The target is an HTH arsR-type domain-containing protein from Candidatus Bipolaricaulota.

Target sequence, possibly one domain of the protein: MTVEMDRASGYTSVVERGVMELAKACSALGNAERVRIISYLLARRGSHCGQIAGALGMSSSAFSYHLRLLEEAGLVKRNRNGRLHCLSLTPALEDLLSVGVRRTLAKEGTRWTRKSNAR

Starting nanobody, numbered sequentially and not by an antibody scheme: EVQLAESGGGLVEPGGSLRLSCAASGRVEGIGKMGWGRQAPGKQRELVATISYLGITTYVDSVKGRFTISRDNAKNTVYLQMNSLKPEDTAVYYCNAILSRFGSGSLTSWGQGTQVTVSS

The two are predicted to dock like this:
């Protein structure tokens, strides 16, 4: 059984990588707090880390932990704008969730963004 | 708007290999699924291979085992490695990208094409 020595075809390597990336992304969505972060970002794109943590009632350390898992799974990207970190979703979410589910989560997310604007 | 630029086409003998590249530019942040289609003379365009953002691939049966699609999300670039080329693979190859509109659907974009000719 010499399956891993089939290097003549990069095909096997690419297919296995895609399966592993999908599994990682599914695992990252298997947590309610991470789904709430995703829902927030679907409702308000490009949000800063402080805005999201505050709106969701997360401590800085809990938010940092969940964000790292989302970034490692390829679901969220972080960009700096001066001293602030802007977060945005990647298209990986489309590999996992239908348009209808994403629309439903976006509606849920508006509850958190309106809460931060109530003041 | 996204612009797609294909390269790597050419003339090759049967059994040979070519590697196509397609670089996306413009508003690339929402590019999800990418892929390759081809159109042979006198025929309709057919989808050849696709790759999702996370790397899940599909191929038409006629190219399975010979063609390999891959992508580099950091460069917004998709590649098609074409091995064991046959005269039947002669066509204009077009890059395809589907733009994500999170929560609202998606848009499709096609490149200008690159010629692949397999002939002795």

All structures and binding effects described here are computed predictions, and none has been measured in the laboratory.

## Tyr53Met

In the Tyr53Met variant, predicted recognition of the target is far poorer. In the starting design, which serves as the first template, Tyr53 of CDR2 packs against the target's Thr90, Pro91 and Ala92. With methionine the complex cannot be modelled reliably, so there are no new contacts to compare. A flexible chain may be a poor replacement for a broad ring on this surface.

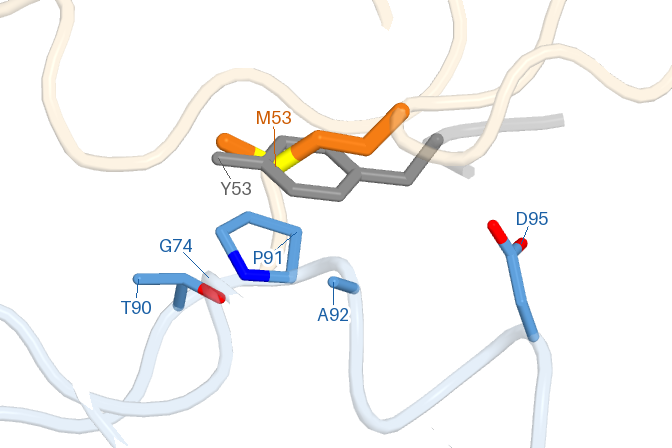
Tyr53Met beside the target's Thr90, Pro91, Ala92 and Asp95, with the old side chain in gray, the new one in orange and target residues in blue. Each close-up shows one of several predicted models, with close polar atoms joined by dashes; some don't hold up in repeat predictions, and the text doesn't count them.

## Leu54Asn

The modelled grip of the Leu54Asn variant loosens sharply. Leu54, also in CDR2, lies against the target's Glu21, Leu22, Ala92 and Asp95 and makes a backbone hydrogen bond to Asp95. The variant has no dependable pose. Asparagine is close to leucine in size but polar, which suggests that this site needs a hydrophobic side chain.

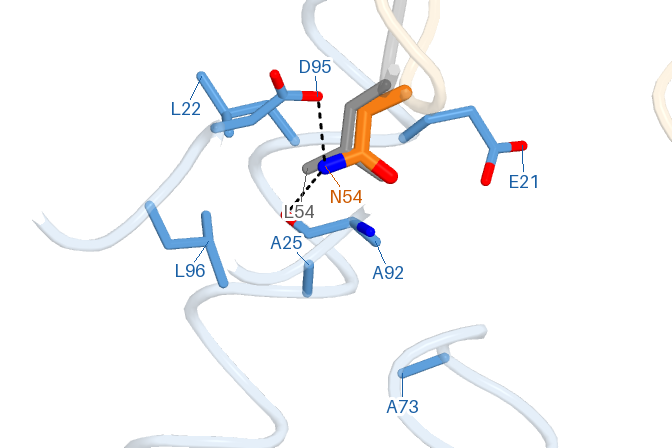
Leu54Asn among the target's Glu21, Leu22, Ala92 and Asp95.

## Arg101Gly

Arg101Gly, in CDR3, is classed as neutral for predicted affinity. The arginine only grazes the target's Arg45 and Glu94, and glycine keeps a faint contact with Glu94. The binder's Leu54 also reaches the target's Leu96. The long side chain appears to contribute little, and the template stays as it is.

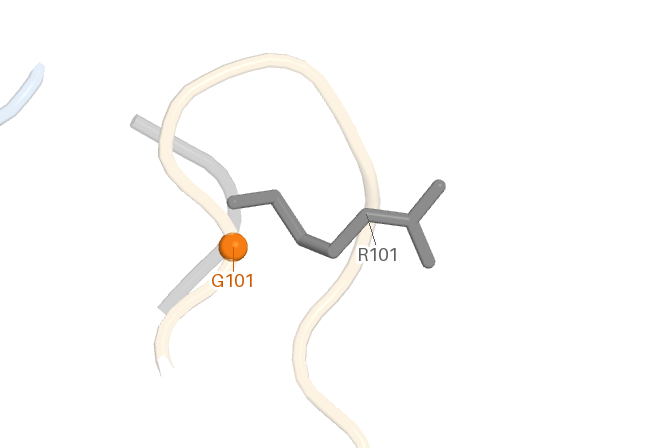
Arg101Gly, with no target residue near enough to be drawn.

## Gly103Val

With Gly103Val, the target is predicted to be recognized better. This CDR3 glycine merely brushes the target's Arg102 and Arg103, whereas valine packs against Arg103 and forms a backbone hydrogen bond with it. The binder's Arg101 and Phe102 also gain backbone hydrogen bonds to the target's Glu94. Valine probably both adds nonpolar surface and restricts the loop to a shape suited to these bonds. This variant becomes the template.

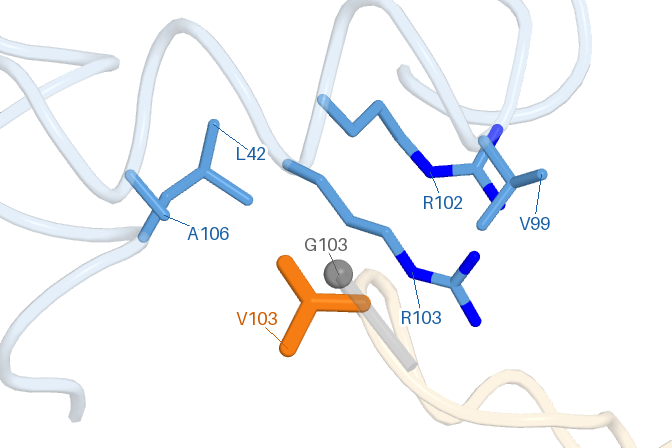
Gly103Val near the target's Val99, Arg102 and Arg103.

## Gly32Ala

The computed grip of the Gly32Ala variant neither tightens nor loosens. Gly32 in CDR1 skims the target's Pro91, and alanine adds only a marginal contact with Glu94. A backbone hydrogen bond that the template makes between its Tyr53 and the target's Asp95 disappears without evident net cost. The substitution is not kept.

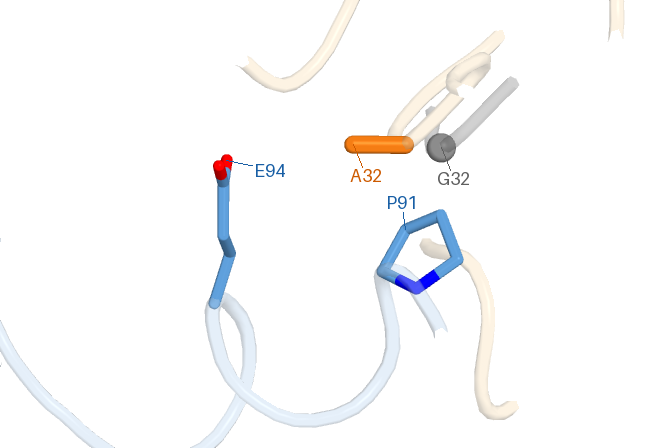
Gly32Ala next to the target's Pro91 and Glu94.

## Ser100Ala

Ser100Ala is predicted to enhance affinity. Ser100 in CDR3 rests on the target's Pro91 and Glu94 and hydrogen bonds to Glu94. Alanine keeps the packing and gives up the bond, so the contacts alone do not explain the gain. One possibility is that the bond does not repay the cost of stripping water from the hydroxyl. Ala100 is carried into the template.

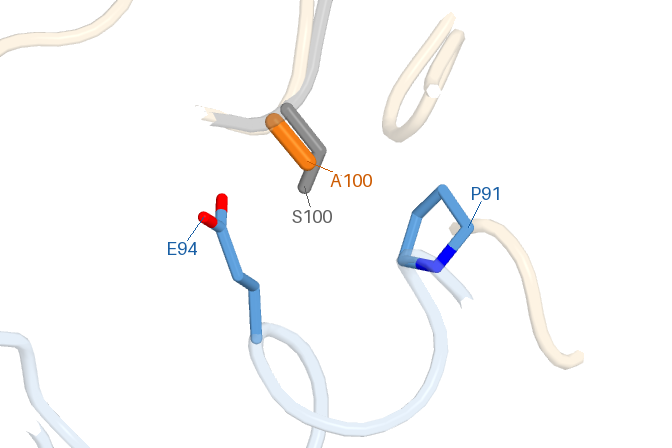
Ser100Ala against the target's Pro91 and Glu94.

## Leu54Arg, Ile56Thr, Thr57Arg and Ser106Thr

In the variant combining Leu54Arg, Ile56Thr and Thr57Arg in CDR2 with Ser106Thr in CDR3, predicted recognition is much poorer, and no trustworthy pose emerges. In the template, Leu54 and Ile56 both press on the target's Leu22, and Ile56 also covers Gly18. The binder's Thr57 just reaches the target's Val14 and Val15, and its Ser106 is similarly loose against Glu94. Putting charged and polar groups over Leu22 is a plausible cause, though no single substitution can be blamed.

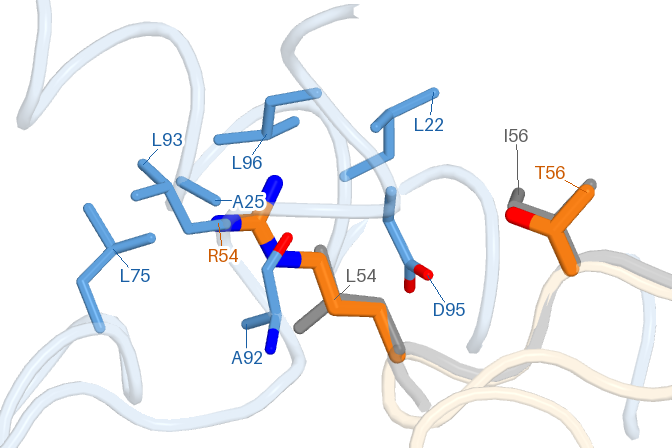
Leu54Arg and Ile56Thr laid onto the template's pose, near the target's Leu22, Ala25, Ala92 and Asp95.

## Ala100Val, Phe102Arg, Val103Asp and Ser104Trp

With Ala100Val, Phe102Arg, Val103Asp and Ser104Trp together in CDR3, the modelled grip loosens. Val100 keeps the target's Glu94 but loses Pro91. Phe102 packs on the target's Leu42, Leu89 and Thr90, with backbone hydrogen bonds to Glu94 and Arg102; its replacement makes only a backbone hydrogen bond to Arg45. Asp103 finds no stable contact, and the binder's Arg101 loses its bond to Glu94.

Unlike the lightly touching serine, Trp104 spreads across the target's Leu42, Val99, Arg102, Arg103 and Ala106. That new surface apparently fails to offset the losses along the loop, and the template is retained.

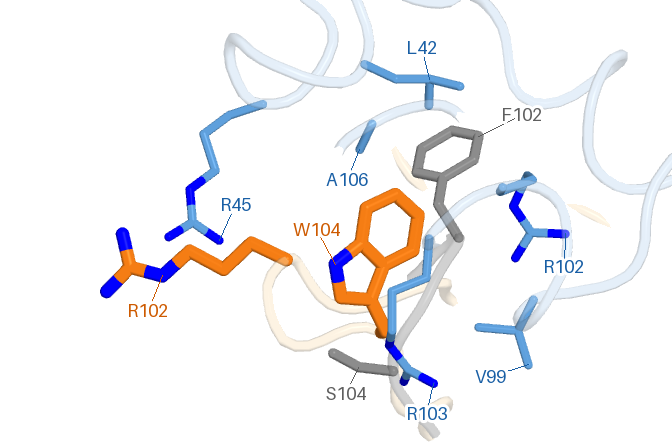
Phe102Arg and Ser104Trp near the target's Leu42, Arg45, Val99, Arg102 and Arg103, with the template laid onto the variant's pose.

## Glu29Phe, Tyr53Ile, Leu54Ile and Phe102Met

The combination of Glu29Phe, Tyr53Ile, Leu54Ile and Phe102Met is classed as strongly reducing predicted affinity. In CDR1, Glu29 grazes the target's Lys77, and phenylalanine adds only glancing contacts with Ser88, Leu89 and Pro91. Ile53 loses the target's Thr90 and the backbone bond to Asp95, Ile54 loses Glu21, and Met102 also loses Thr90.

The binder gains packing between Val103 and the target's Arg102, and a hydrogen bond from Ser106 to Glu94, but these do not compensate. All the new side chains are hydrophobic, which suggests that shape matters too, although their effects cannot be separated.

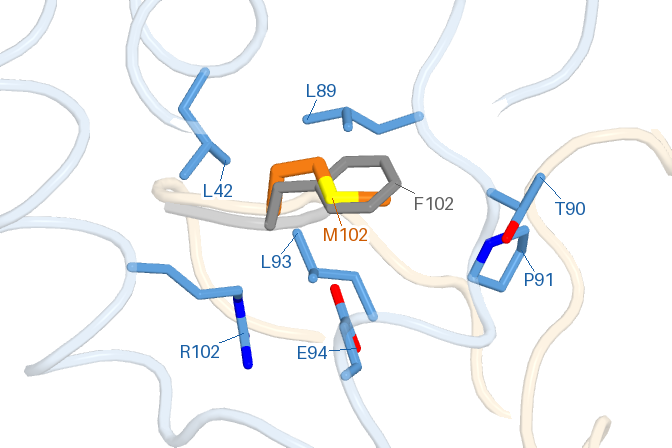
Phe102Met among the target's Leu42, Leu89, Thr90, Glu94 and Arg102.

## Gly32Tyr, Ser52Tyr, Tyr53Thr and Leu54Arg

A variant carrying Gly32Tyr, Ser52Tyr, Tyr53Thr and Leu54Arg is predicted to recognize the target far less well, and it cannot be placed with confidence. In the template, Ser52, Tyr53 and Leu54 each hydrogen bond to the target's Asp95, while Gly32 sits lightly by Pro91. The variant puts bulky rings at two small positions and replaces both the Tyr53 ring and the nonpolar Leu54 side chain. Any of these changes could unseat CDR2.

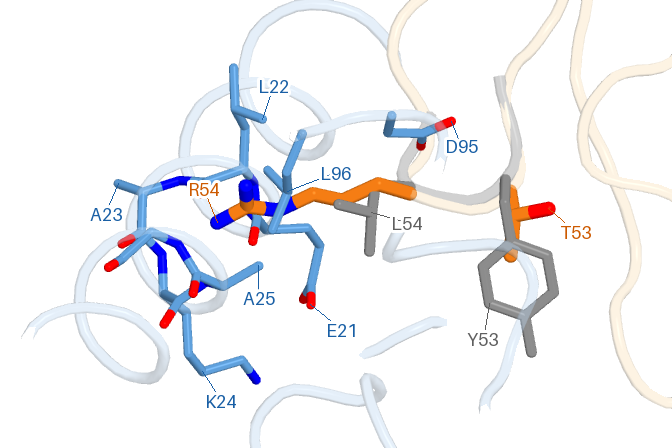
Leu54Arg and Tyr53Thr laid onto the template's pose, near the target's Glu21, Leu22, Ala25 and Asp95.

## Tyr53Pro

The predicted grip of the Tyr53Pro variant loosens greatly. Proline still meets the target's Pro91 and Ala92 but loses Thr90 and the backbone hydrogen bond to Asp95. It has no amide hydrogen to donate and a much shorter reach than tyrosine. Since Gly32Ala sheds the same bond with little effect, reduced packing or a distorted loop is the likelier cause.

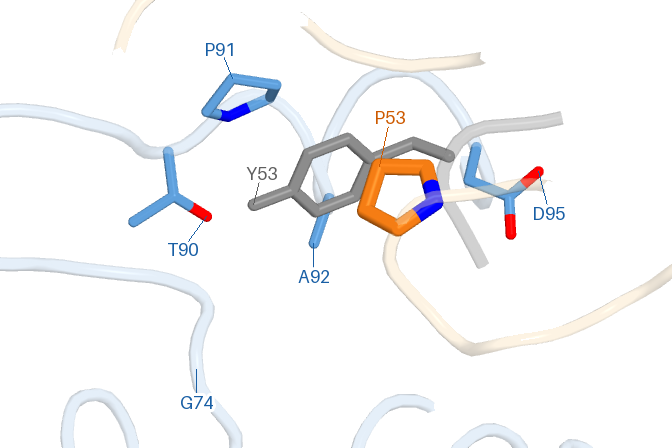
Tyr53Pro beside the target's Thr90, Pro91, Ala92 and Asp95.

## Arg101Gln

Arg101Gln falls in the neutral class for computed affinity. Glutamine preserves arginine's backbone hydrogen bond to the target's Glu94. Together with the glycine result, this suggests that the position needs no particular side chain. The template keeps arginine.

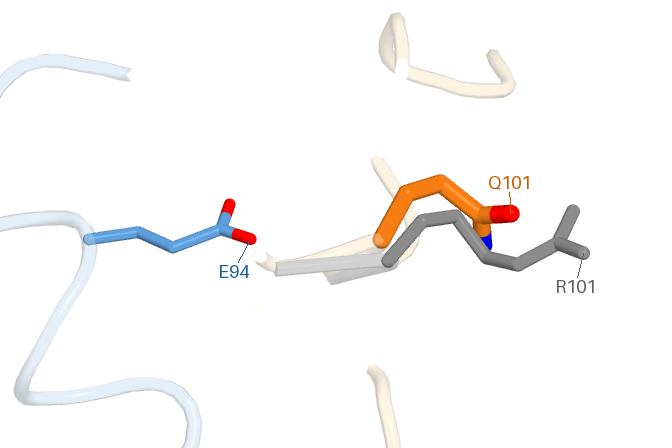
Arg101Gln beside the target's Glu94.

## Glu29Asp, Gly30Asn, Ile56Leu and Ser104Gly

In the variant with Glu29Asp, Gly30Asn, Ile56Leu and Ser104Gly, predicted recognition is better. Leu56 keeps isoleucine's packing on the target's Gly18 and Leu22 and extends it to Val19. The other positions remain peripheral: Asp29 still grazes the target's Lys77, Asn30 brushes Arg45 as well as Pro91, and Gly104 stays loosely beside Val99 and Arg103. Fuller coverage of the hydrophobic helix face is a reasonable explanation, but Ile56Leu is not tested alone. All four substitutions enter the template.

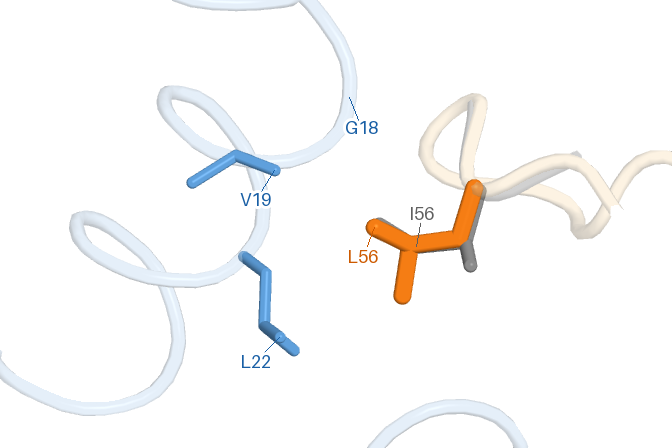
Ile56Leu against the target's Gly18, Val19 and Leu22.

## Tyr53Asp

Tyr53Asp is expected to loosen the grip severely, and the variant yields no reliable complex. Aspartate removes the ring that covers the target's Thr90, Pro91 and Ala92. It also brings a negative charge near the target's Asp95, which may compound the loss of packing.

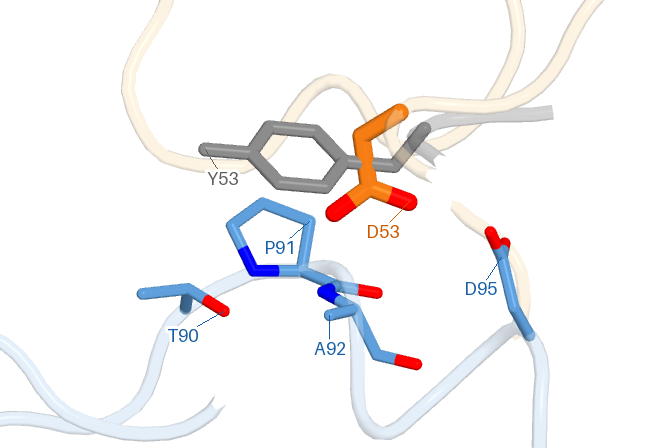
Tyr53Asp laid onto the template's pose, beside the target's Thr90, Pro91, Ala92 and Asp95.

## Ile98Val

Ile98Val is classed as having no appreciable effect on predicted affinity. Neither side chain at this CDR3 position makes lasting contact with the target, so removing a methyl group probably goes unnoticed at the interface. Isoleucine stays in the template.

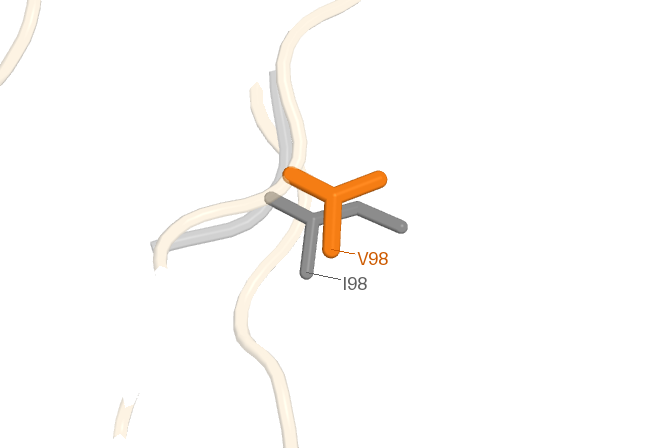
Ile98Val, with no target residue within drawing range.

## Asn30Gln

In the Asn30Gln variant, modelled recognition is intact. Asn30 in CDR1 lightly touches the target's Arg45 and Pro91, and glutamine touches only Pro91. Such marginal contacts seem to count for little, and the substitution is not adopted.

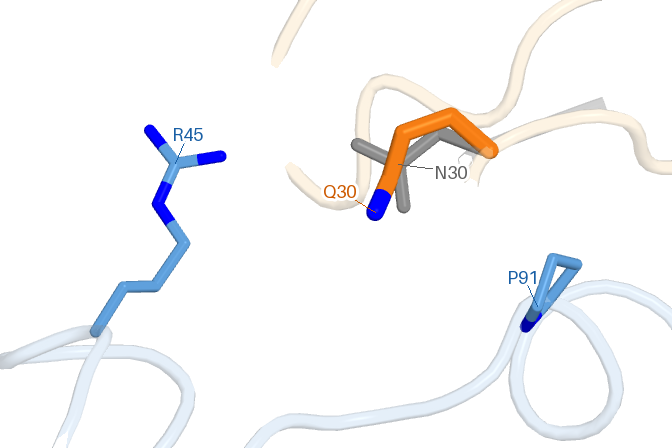
Asn30Gln near the target's Arg45 and Pro91.

## Leu54Phe

The computed grip of the Leu54Phe variant is much looser. Phenylalanine retains leucine's contacts, including the backbone bond to the target's Asp95, and adds Ala25 and Leu96. However, the binder's Tyr53 no longer packs on the target's Thr90. The larger ring may shift CDR2 enough to disturb its neighbour, so the wider contact need not mean a better fit.

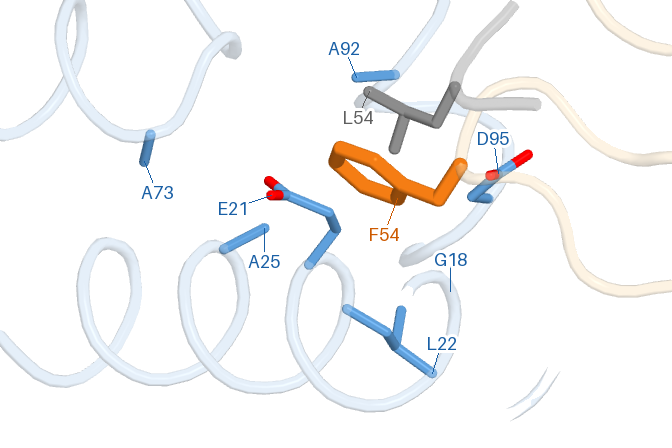
Leu54Phe among the target's Glu21, Leu22, Ala25, Ala92 and Asp95.

## Tyr53Asn

Tyr53Asn is predicted to reduce affinity greatly. Asparagine keeps the target's Pro91 and Ala92 but loses Thr90 and the backbone bond to Asp95, and the binder's Leu56 comes away from Val19. Polar, charged and nonpolar replacements all fare badly at position 53, which points to the size and shape of the tyrosine ring.

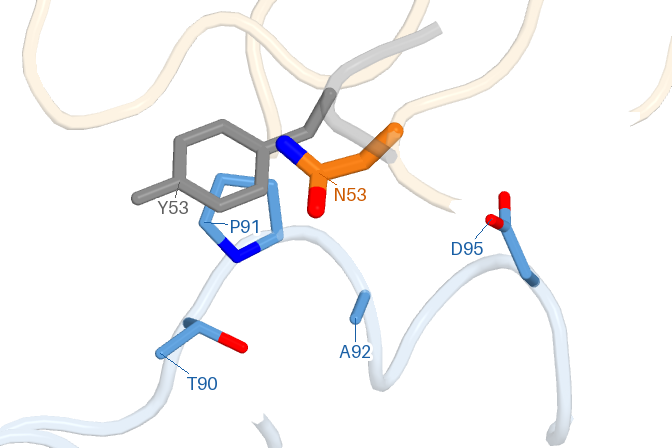
Tyr53Asn beside the target's Thr90, Pro91, Ala92 and Asp95.

## What this target wants from a binder

The best design is the last template, carrying Glu29Asp, Gly30Asn, Ile56Leu, Ser100Ala, Gly103Val and Ser104Gly. It is predicted to bind far better than the starting nanobody, and its interface is modelled with confidence.

Final sequence: EVQLAESGGGLVEPGGSLRLSCAASGRVDNIGKMGWGRQAPGKQRELVATISYLGLTTYVDSVKGRFTISRDNAKNTVYLQMNSLKPEDTAVYYCNAILARFVGGSLTSWGQGTQVTVSS

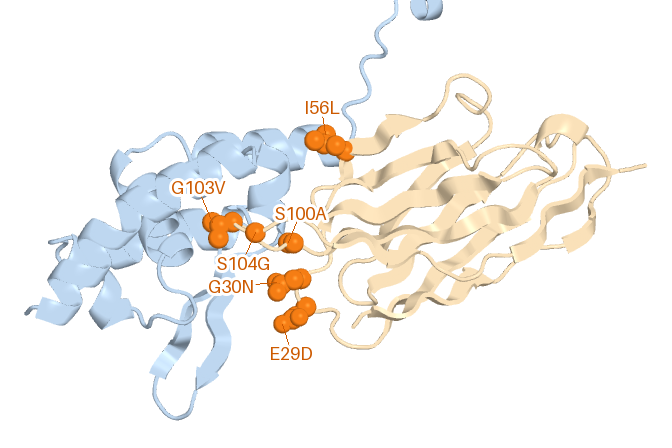
The whole final complex, with the target in pale blue, the binder in pale orange and side chains that differ from the start as orange spheres.

In CDR2, the predictions favor tyrosine at 53 across the target's Thr90, Pro91 and Ala92, and leucine at 54 between Leu22 and Ala92. Both join the binder's Ser52 in hydrogen bonding to the target's Asp95. Leucine at 56 covers the target's Gly18, Val19 and Leu22, though its benefit is seen only in combination.

In CDR3, they favor a small nonpolar alanine at 100 against the target's Pro91 and Glu94, and valine at 103 against Arg102 and Arg103. Phe102 covers the target's Leu89 and Thr90 and looks worth keeping, although it is only ever replaced alongside other residues. Positions 101 and 102 make backbone hydrogen bonds to the target's Glu94. Binder positions 30, 32, 98 and 101 tolerate the single substitutions tried.

The predictions argue against smaller or nonaromatic residues at 53, polar or bulkier residues at 54, and added contacts that come at the expense of packing on the target's Thr90 or the backbone bonds to Glu94.